User: What surface of the target does this nanobody cover? The target is an SOS response transcriptional repressor from Bradyrhizobium.

Target sequence: MSQKSGEHTGRQSFTDKQGRYLAFIYVYSHMFGRPPAETDMQRHFRVSPPSVHQMVVTLERNGLIRRQPGVARSIELLVSPEALPILEWLEINPSKSL

Starting nanobody: QVQLVESGGGLVQAGGSLRLSCAASGYTISNALLGWFRQAPGKEREGVAAMLDSAGVILYADSVKGRFTISRDKGKNTVYLQMDSLKPEDTATYYCAADFRPNGRGTFDQWGQGTQVTVSS

Structure prediction before any mutation:
């Protein structure tokens, strides 16, 4: 069984952990006017550099972000902001997905 | 019709505390990206704290982490910034900001008028 989102059905195919990273990237970018570096994620999630890097690679491979290899702070979200702020909400009330 | 109105600024001695409030009208803050920004004279405006409650994300600038706390009261449609252990370098005009319709572009489209915080040494 390949990994699917933690929900039974979802508009976004990502795990809860992946969603937390995506939400962090979203909020960080809005607050600071630029994407986070991997070191910012290491500090926020309190995880090792290899763990953060593997997550970034996974998010990119799954089409959830885009980035330029070798360029710091080049992460670009490819998921809808509505999917991030209200993931659980969308499953309960689809008419409010807008 | 959307308005954000800050209050709670003032003069305080270093080491003191202040609580800023930001009352929102026109839209609910329930699913909004909420933020506090500040700008000192001669400096660019900088992000201080932000929260996206529905995603469980709260972020702080390194310079305020551990001293400032962002929160909200949905019933009063109000965002707060509790500022403890204040330092002279925290002196700035503080702005409340919100993105009531997240659009993936990260644009805060609503801003308050600002409230002055002055920390004397």
């Amino acid at each position: 069984m390949s990994q699917k989102s933690g929900e039974h059905t979802g508009r976004q195919s990502f795990t809860d952990k992946q969603g937390r990273y995506l939400a962090f990237i979203y909020v960080y970018s809005h607050m600071f006017g630029r994407p986070p570096a991997e070191t910012d994620m290491q500090r926020h999630f309190r995880v090792s550099p290899p763990s953060v890097h593997q997550m970034v690679v996974t998010l990119e491979r799954n089409g959830l972000i885009r980035r330029q290899p070798g360029v710091a702070r080049s992460i670009e979200l490819l998921v809808s902001p509505e999917a991030l702020p209200i993931l659980e909400w969308l499953e309960i009330n689809p008419s409010k997905s807008l | 019709q959307v308005q954000l109105v800050e209050s709670g600024g003032g003069l305080v001695q270093a080491g003191g505390s202040l609580r800023l409030s930001c009352a929102a009208s026109g839209y609910t803050i329930s699913n909004a990206l909420l933020g506090w920004f500040r700008q000192a004279p001669g400096k660019e405006r900088e992000g201080v704290a932000a929260m996206l409650d529905s995603a469980g994300v709260i972020l702080y600038a390194d310079s305020v982490k551990g001293r400032f706390t962002i929160s909200r009261d949905k019933g009063k449609n109000t965002v707060y910034l509790q500022m403890d252990s204040l330092k002279p370098e925290d002196t700035a005009t503080y702005y409340c900001a919100a993105d009531f319709r997240p659009n993936g572009r990260g644009t805060f489209d609503q801003w308050g008028q600002g409230t002055q915080v002055t920390v004397s040494s």

Model: It covers a largely hydrophobic helix face and an adjacent loop. From the binder's CDR2, Val57 lies against target Ala23, Phe24 and Val27, Leu59 against Phe24, Val27 and Tyr28, and Leu52 against Val27. Leu33 in CDR1 touches target Val27 and His30, and CDR3 also reaches His30. Numbering runs sequentially along each chain, with no antibody scheme.

All structures here, and all verdicts on whether binding rises, falls or holds, are computed rather than measured. Each design is compared with the template, the best sequence so far.

User: What happens with L33F, L52N, L59S and G104R?

Model: This design is far less likely to bind, by the model. No reliable pose emerges, so its contacts are unknown. Three leucines that met target Val27 change at once, which plausibly dismantles the hydrophobic contact, but no single replacement can be blamed.

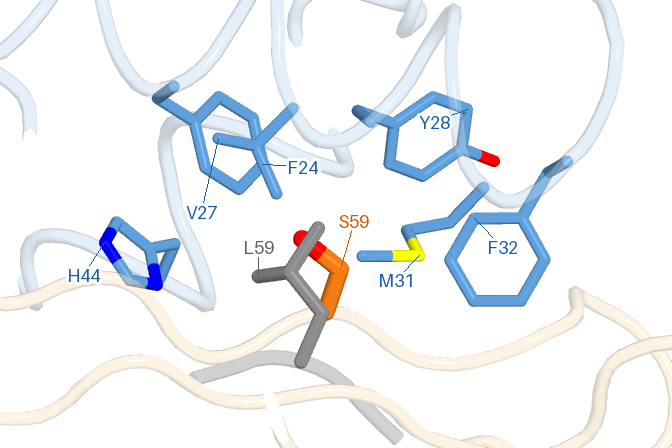
L59S near target Phe24, Val27 and Tyr28, with the old side chain gray, the new one orange and target residues blue. Dashes in these pictures mark polar contacts in a single prediction; some don't hold up in repeat predictions, and the text doesn't count them.

User: And S54R, D99L and N103R?

Model: The design is predicted to bind more tightly and becomes the template. Binder Ser54 touched target Ile86, whereas Arg54 lies against Trp89, and arginine's flat end suits aromatic rings. In CDR3, Leu99 and Arg103 only graze the target, like their predecessors, while Pro102 gains contact with target Pro81. The credit belongs to the group.

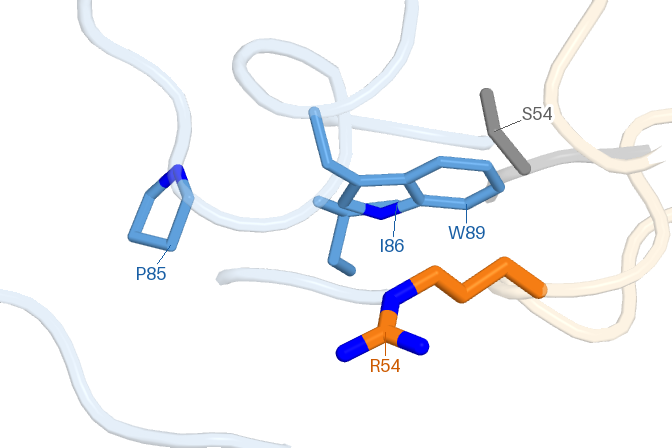
S54R beside target Pro85, Ile86 and Trp89.

User: What about tyrosines, through I58Y, F100Y and G106Y?

Model: The modelled interaction gets weaker, so the template stands. Binder Tyr58 stays marginal, Tyr100 reaches target Ile92, and Tyr106 adds backbone hydrogen bonds to target Tyr26 and His30. However, the pose moves, parting binder Leu33 from His30 and Val57 from target Ala23. The new contacts may not repay that displacement.

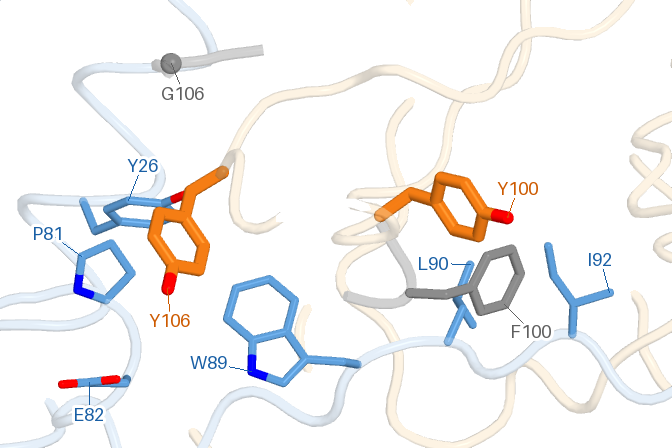
G106Y and F100Y near target Tyr26, Pro81, Trp89 and Ile92, with the old binder laid onto the new pose.

User: How do N31F, L52G, R103P and G106A fare?

Model: They are predicted to be strongly deleterious together. Binder position 31 gives up target Trp89, and Gly52 has no side chain to cover target Val27. Pro103 stays peripheral. Ala106 gains a backbone hydrogen bond to target Tyr26, but the nanobody shifts and its Val57 leaves target Phe24. Lost hydrophobic packing is a plausible cause.

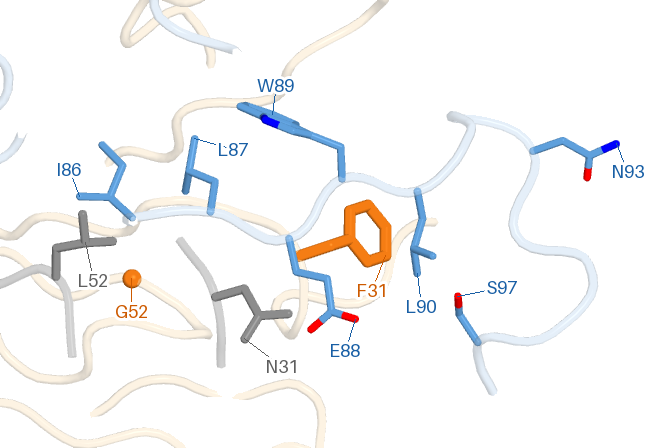
L52G and N31F near target Ile86, Trp89 and Leu90.

User: What follows from A32W, L52I, F100Y and R103V?

Model: Much weaker binding is predicted. Binder Ile52 keeps target Val27 and adds Leu90, but Trp32, Tyr100 and Val103 find no lasting contact where the old residues had glancing ones. The pose changes, again separating binder Val57 from target Phe24.

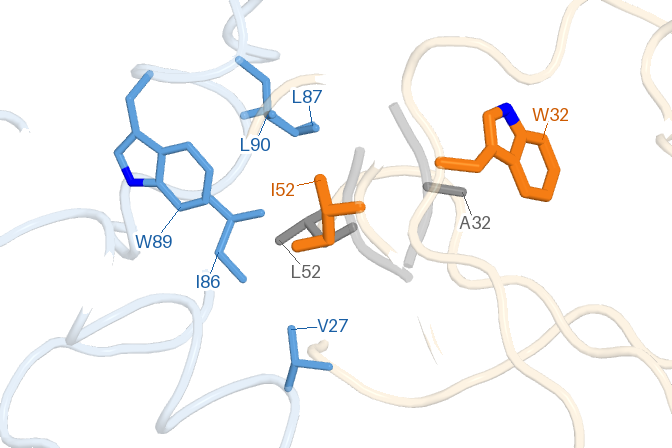
L52I and A32W near target Val27, Trp89 and Leu90.

User: And R54Y, R105S and F108T?

Model: The modelled interaction gets much weaker. Binder position 54 leaves target Trp89 and merely brushes Pro85, while the smaller Ser105 and Thr108 no longer reach target His30. In the altered pose, binder Leu52 and Val57 also lose helix contacts, so the damage appears to spread beyond the replaced positions.

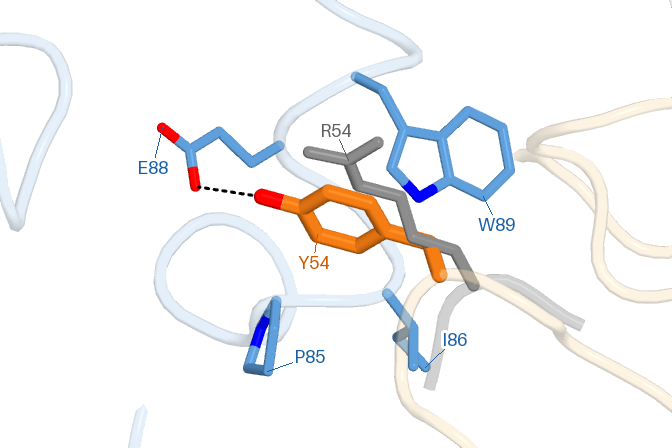
R54Y beside target Pro85, Ile86, Glu88 and Trp89.

User: What does V57I do alone?

Model: It is predicted to be beneficial and enters the template. Binder Ile57 keeps target Ala23 and Val27 and trades Phe24 for His44. Binder Leu59 gains target Phe32 and Phe108 gains Met31, although Leu33 leaves His30 and Leu52 leaves Val27. One extra carbon on a similarly branched side chain probably fills this hydrophobic patch better.

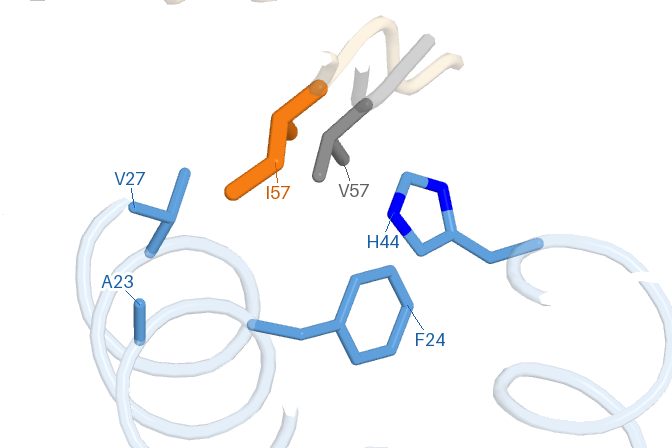
V57I among target Ala23, Phe24, Val27 and His44.

User: And P102A?

Model: Predicted binding is about the same, so proline stays. Binder Pro102 rests on target Pro81, Glu82 and Trp89; alanine keeps Pro81 and meets Tyr26 and Leu87 instead. Either compact side chain seems to serve in this part of CDR3.

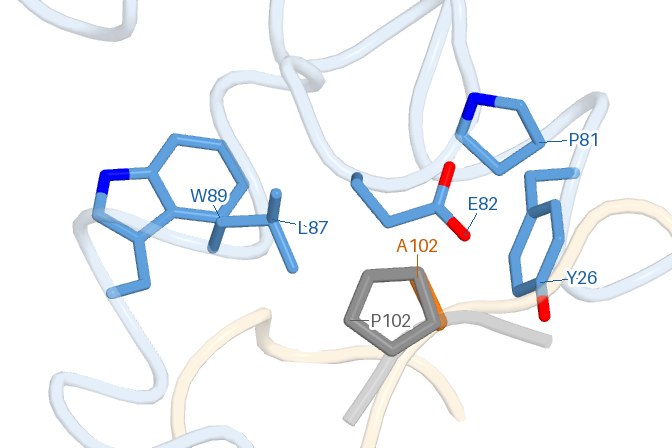
P102A near target Tyr26, Pro81, Glu82, Leu87 and Trp89.

User: What about Y27D, T28M and L33A in CDR1?

Model: By the model, binding becomes far less likely. Binder Tyr27 lay along the target's tail around Leu90 and Ile92, and Leu33 touched Val27 and Trp89. Aspartate and alanine keep none of this, and position 28 remains out of contact. The pose shifts and CDR3 loses several contacts, perhaps because CDR1 no longer props it up.

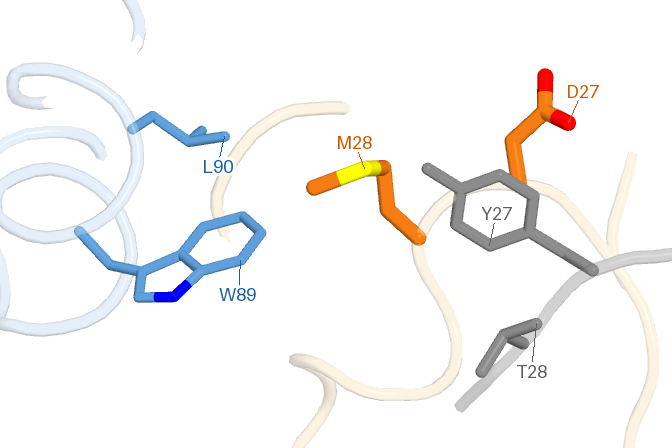
Y27D and T28M with target Trp89 and Leu90, the old binder laid onto the new pose.

User: How about G35S, A55V, G56D and G104H?

Model: The modelled interaction gets stronger, making this the template. The three glycines had hardly touched the target. Now binder Ser35 meets target Met31, Asp56 forms a salt bridge with Arg20, and His104 rests on Pro81 with a backbone hydrogen bond to His30. Binder Val55 keeps alanine's contact with target Ile86 and adds a backbone hydrogen bond to Arg20, while Arg54 pairs with target Glu88. Complementary charges around the hydrophobic patch probably help, though no replacement is isolated.

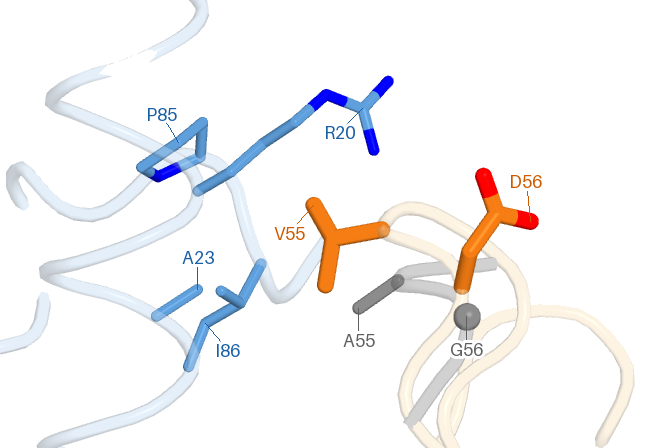
A55V and G56D near target Arg20, Ala23, Pro85 and Ile86.

User: What is the effect of I57D?

Model: It is predicted to bind much more weakly. Binder Asp57 hydrogen-bonds to target His44 but abandons Ala23, Phe24 and Val27, and its neighbors Val55 and Asp56 lose target Arg20. A carboxylate is costly to bury, which likely explains why this spot prefers isoleucine.

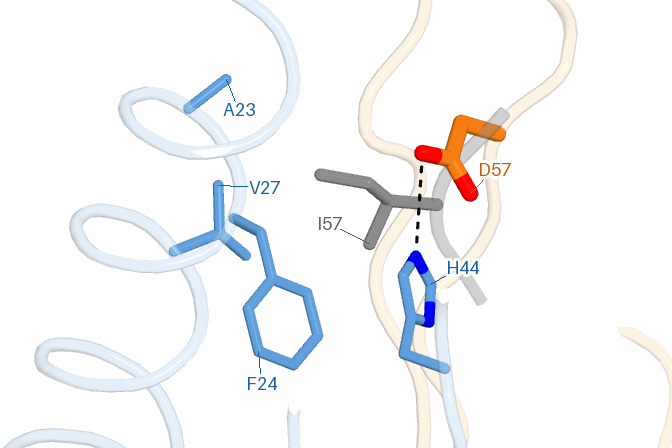
I57D among target Ala23, Phe24, Val27 and His44.

User: And R105L?

Model: The replacement is predicted to be neutral, and arginine is kept. Binder Arg105 touches target Ser29 and hydrogen-bonds to the Gly33 backbone. Leucine cannot make that bond, but nestles against target Tyr26, Ser29 and His30, apparently an even exchange.

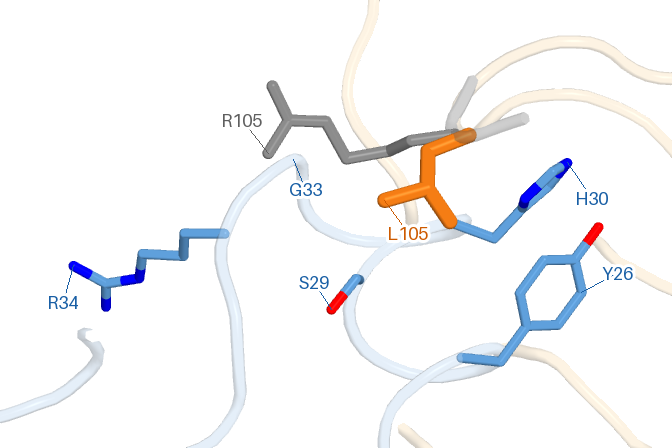
R105L near target Tyr26, Ser29, His30 and Gly33.

User: What comes of Y27F, L52I and L59Y?

Model: The model makes this design much less likely to bind. Binder position 27 is out of contact both before and after, and Ile52 adds target Val27 to Ile86. Tyr59 keeps target Phe24 but swaps Val27, Tyr28 and Phe32 for Met31 and His44, and binder Asp56 loses its salt bridge. The ring may fit poorly where leucine sat.

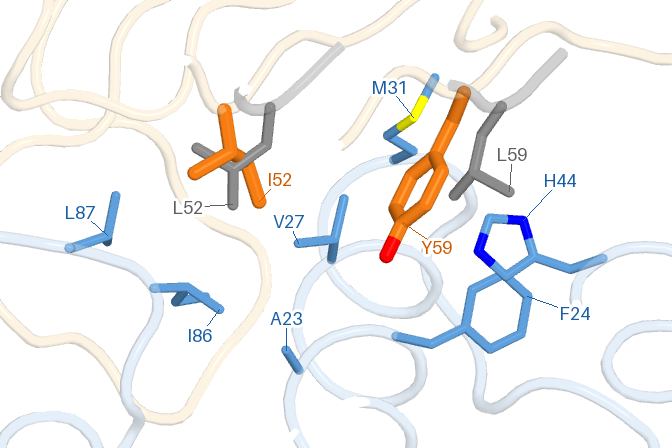
L59Y and L52I near target Phe24, Val27, Met31, His44 and Ile86.

User: And L33T, I57L and L59M?

Model: The modelled interaction weakens sharply. Binder Thr33 and Met59 keep their predecessors' partners, but Leu57 loses target Ala23 and Phe24, and the salt bridge from Asp56 to target Arg20 disappears. Contacts only partly explain so large a drop; exact shape may matter as well as hydrophobicity.

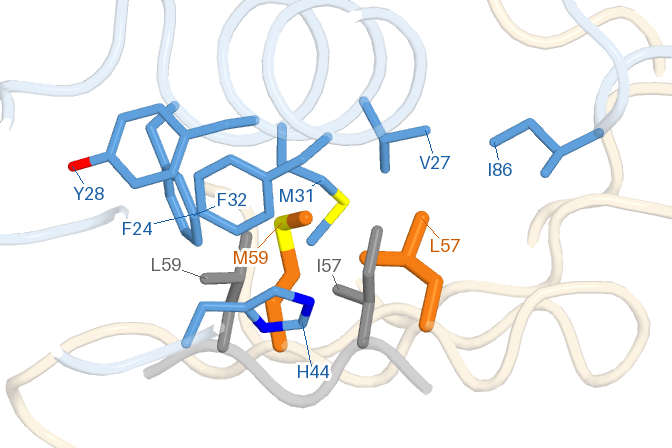
L59M and I57L near target Phe24, Val27, Tyr28, Phe32 and His44.

User: What about Y27W, R54A, L59D and R101N?

Model: Binding is predicted to be far weaker. Binder Ala54 touches target Trp89 but forfeits arginine's salt bridge to Glu88 and hydrogen bond to the Pro85 backbone. Asp59 retains only target Phe24, placing a charge on a hydrophobic surface. Trp27 and Asn101 make little or no contact, and the pose moves. The changes at 54 and 59 are the likelier causes.

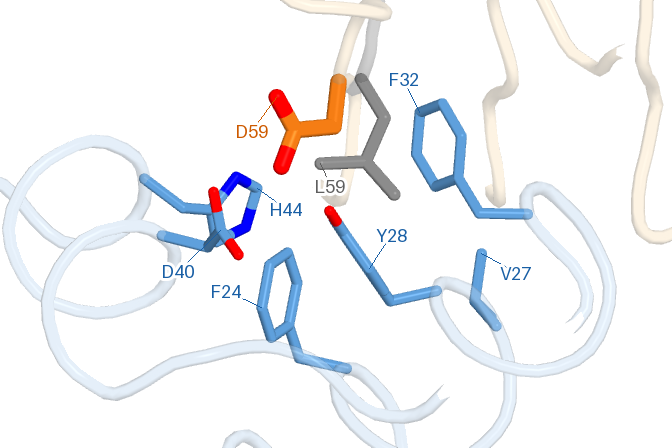
L59D near target Phe24, Val27, Tyr28 and Phe32.

User: How does L33R do alone?

Model: It is predicted to be highly deleterious. Binder Arg33 hydrogen-bonds to target His30 but gives up leucine's contact with Val27. The nanobody resettles, and its Leu99, Pro102 and Arg103 each lose a contact. A long, charged side chain seems to disrupt a spot suited to a medium-sized nonpolar one.

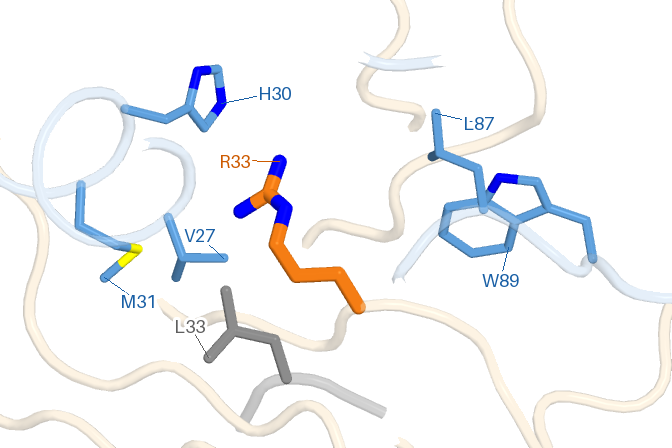
L33R near target Val27, His30 and Met31.

User: And N31L, L59Y, F100D and R105K?

Model: This combination is far less likely to bind, by the model. Binder positions 31 and 100 still touch little or nothing. Tyr59 leaves target Phe24, Val27 and Tyr28, meeting only Met31 and Phe32, and Lys105 loses arginine's hold on target Ser29 and Gly33. The pose shifts and the bonds to target Arg20 break. Since leucine is tolerated at 105, suspicion falls more on Tyr59.

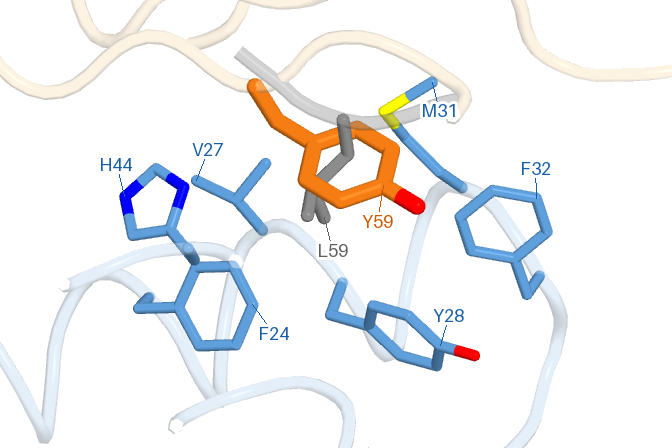
L59Y near target Phe24, Val27, Tyr28, Met31 and Phe32.

User: What happens with L52F, L59F, L99M and T107I?

Model: The modelled interaction gets much weaker. Binder Phe52 stays on target Ile86, and Phe59 keeps all of leucine's partners while adding Met31. Met99 loses target His30, and Ile107 rests on Tyr26 and His30 without threonine's backbone hydrogen bond. Binder Val55 also loses target Arg20. Crowding is possible, but the contacts give no clear cause.

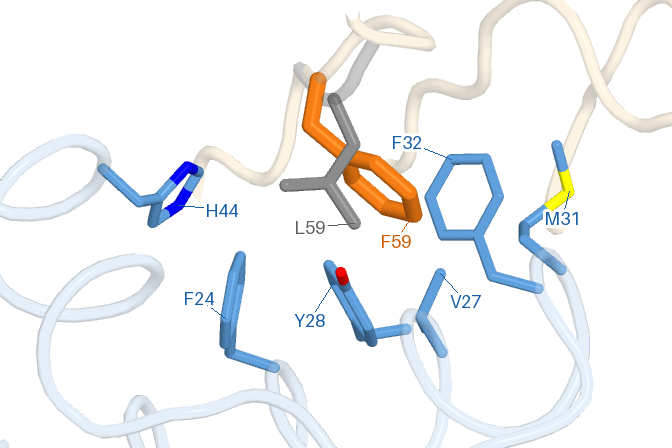
L59F among target Phe24, Val27, Tyr28, Met31 and Phe32.

User: And L33W, R54Y, V55T and L99S?

Model: This design is predicted to bind far more weakly. Binder Trp33 spreads from target Val27 onto Tyr26, His30 and Met31, and Tyr54 hydrogen-bonds to the Leu87 backbone. However, the salt bridge to target Glu88 is gone, Thr55 only skims Arg20, and Ser99 loses Tyr26 and His30. Broader aromatic contact apparently does not compensate.

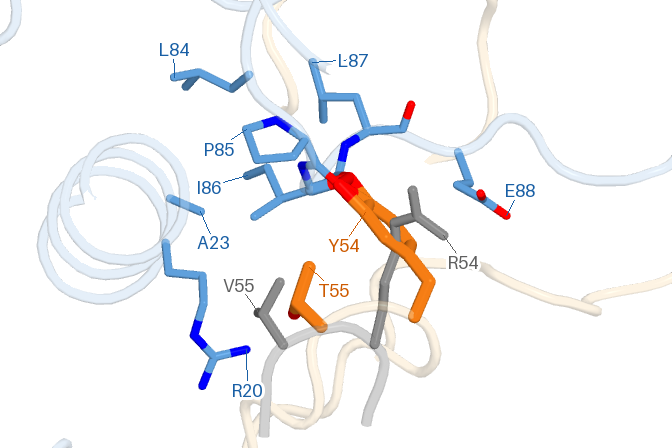
R54Y and V55T near target Arg20, Pro85, Ile86, Leu87 and Glu88.

User: Which design is best overall?

Model: It is the template carrying G35S, S54R, A55V, G56D, V57I, D99L, N103R and G104H. It is predicted to bind much more tightly than the start, with a confidently modelled interface.

Final nanobody: QVQLVESGGGLVQAGGSLRLSCAASGYTISNALLSWFRQAPGKEREGVAAMLDRVDIILYADSVKGRFTISRDKGKNTVYLQMDSLKPEDTATYYCAALFRPRHRGTFDQWGQGTQVTVSS

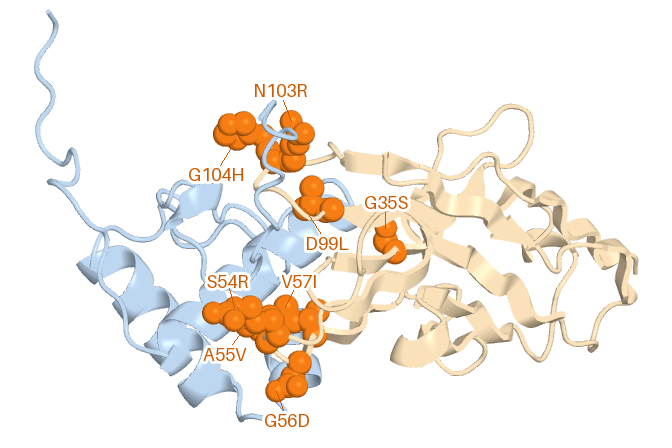
The whole final complex, target pale blue and binder pale orange, with side chains that differ from the start as orange spheres.

User: So what does this target want from a binder?

Model: The predictions favor medium-sized aliphatic side chains on the helix face around target Phe24 and Val27: binder Leu33, Ile57 and Leu59, with Leu52 on neighboring Ile86. Single replacements support the choices at 33 and 57. Every design altering 52 or 59 fares much worse in the model, though always with other changes present.

At the rim they favor complementary charges, binder Arg54 facing target Glu88 and Asp56 facing Arg20, with Val55 between them. In CDR3 they favor Leu99 and Phe108 against target His30, and backbone hydrogen bonds from residues 103, 104 and 107 to Tyr26 or His30. Position 102 accepts proline or alanine, and 105 arginine or leucine.

The predictions argue against charges at 33 or 57 and, less directly, against aromatic or small polar replacements of the core leucines, or added contacts that displace the nanobody from the helix.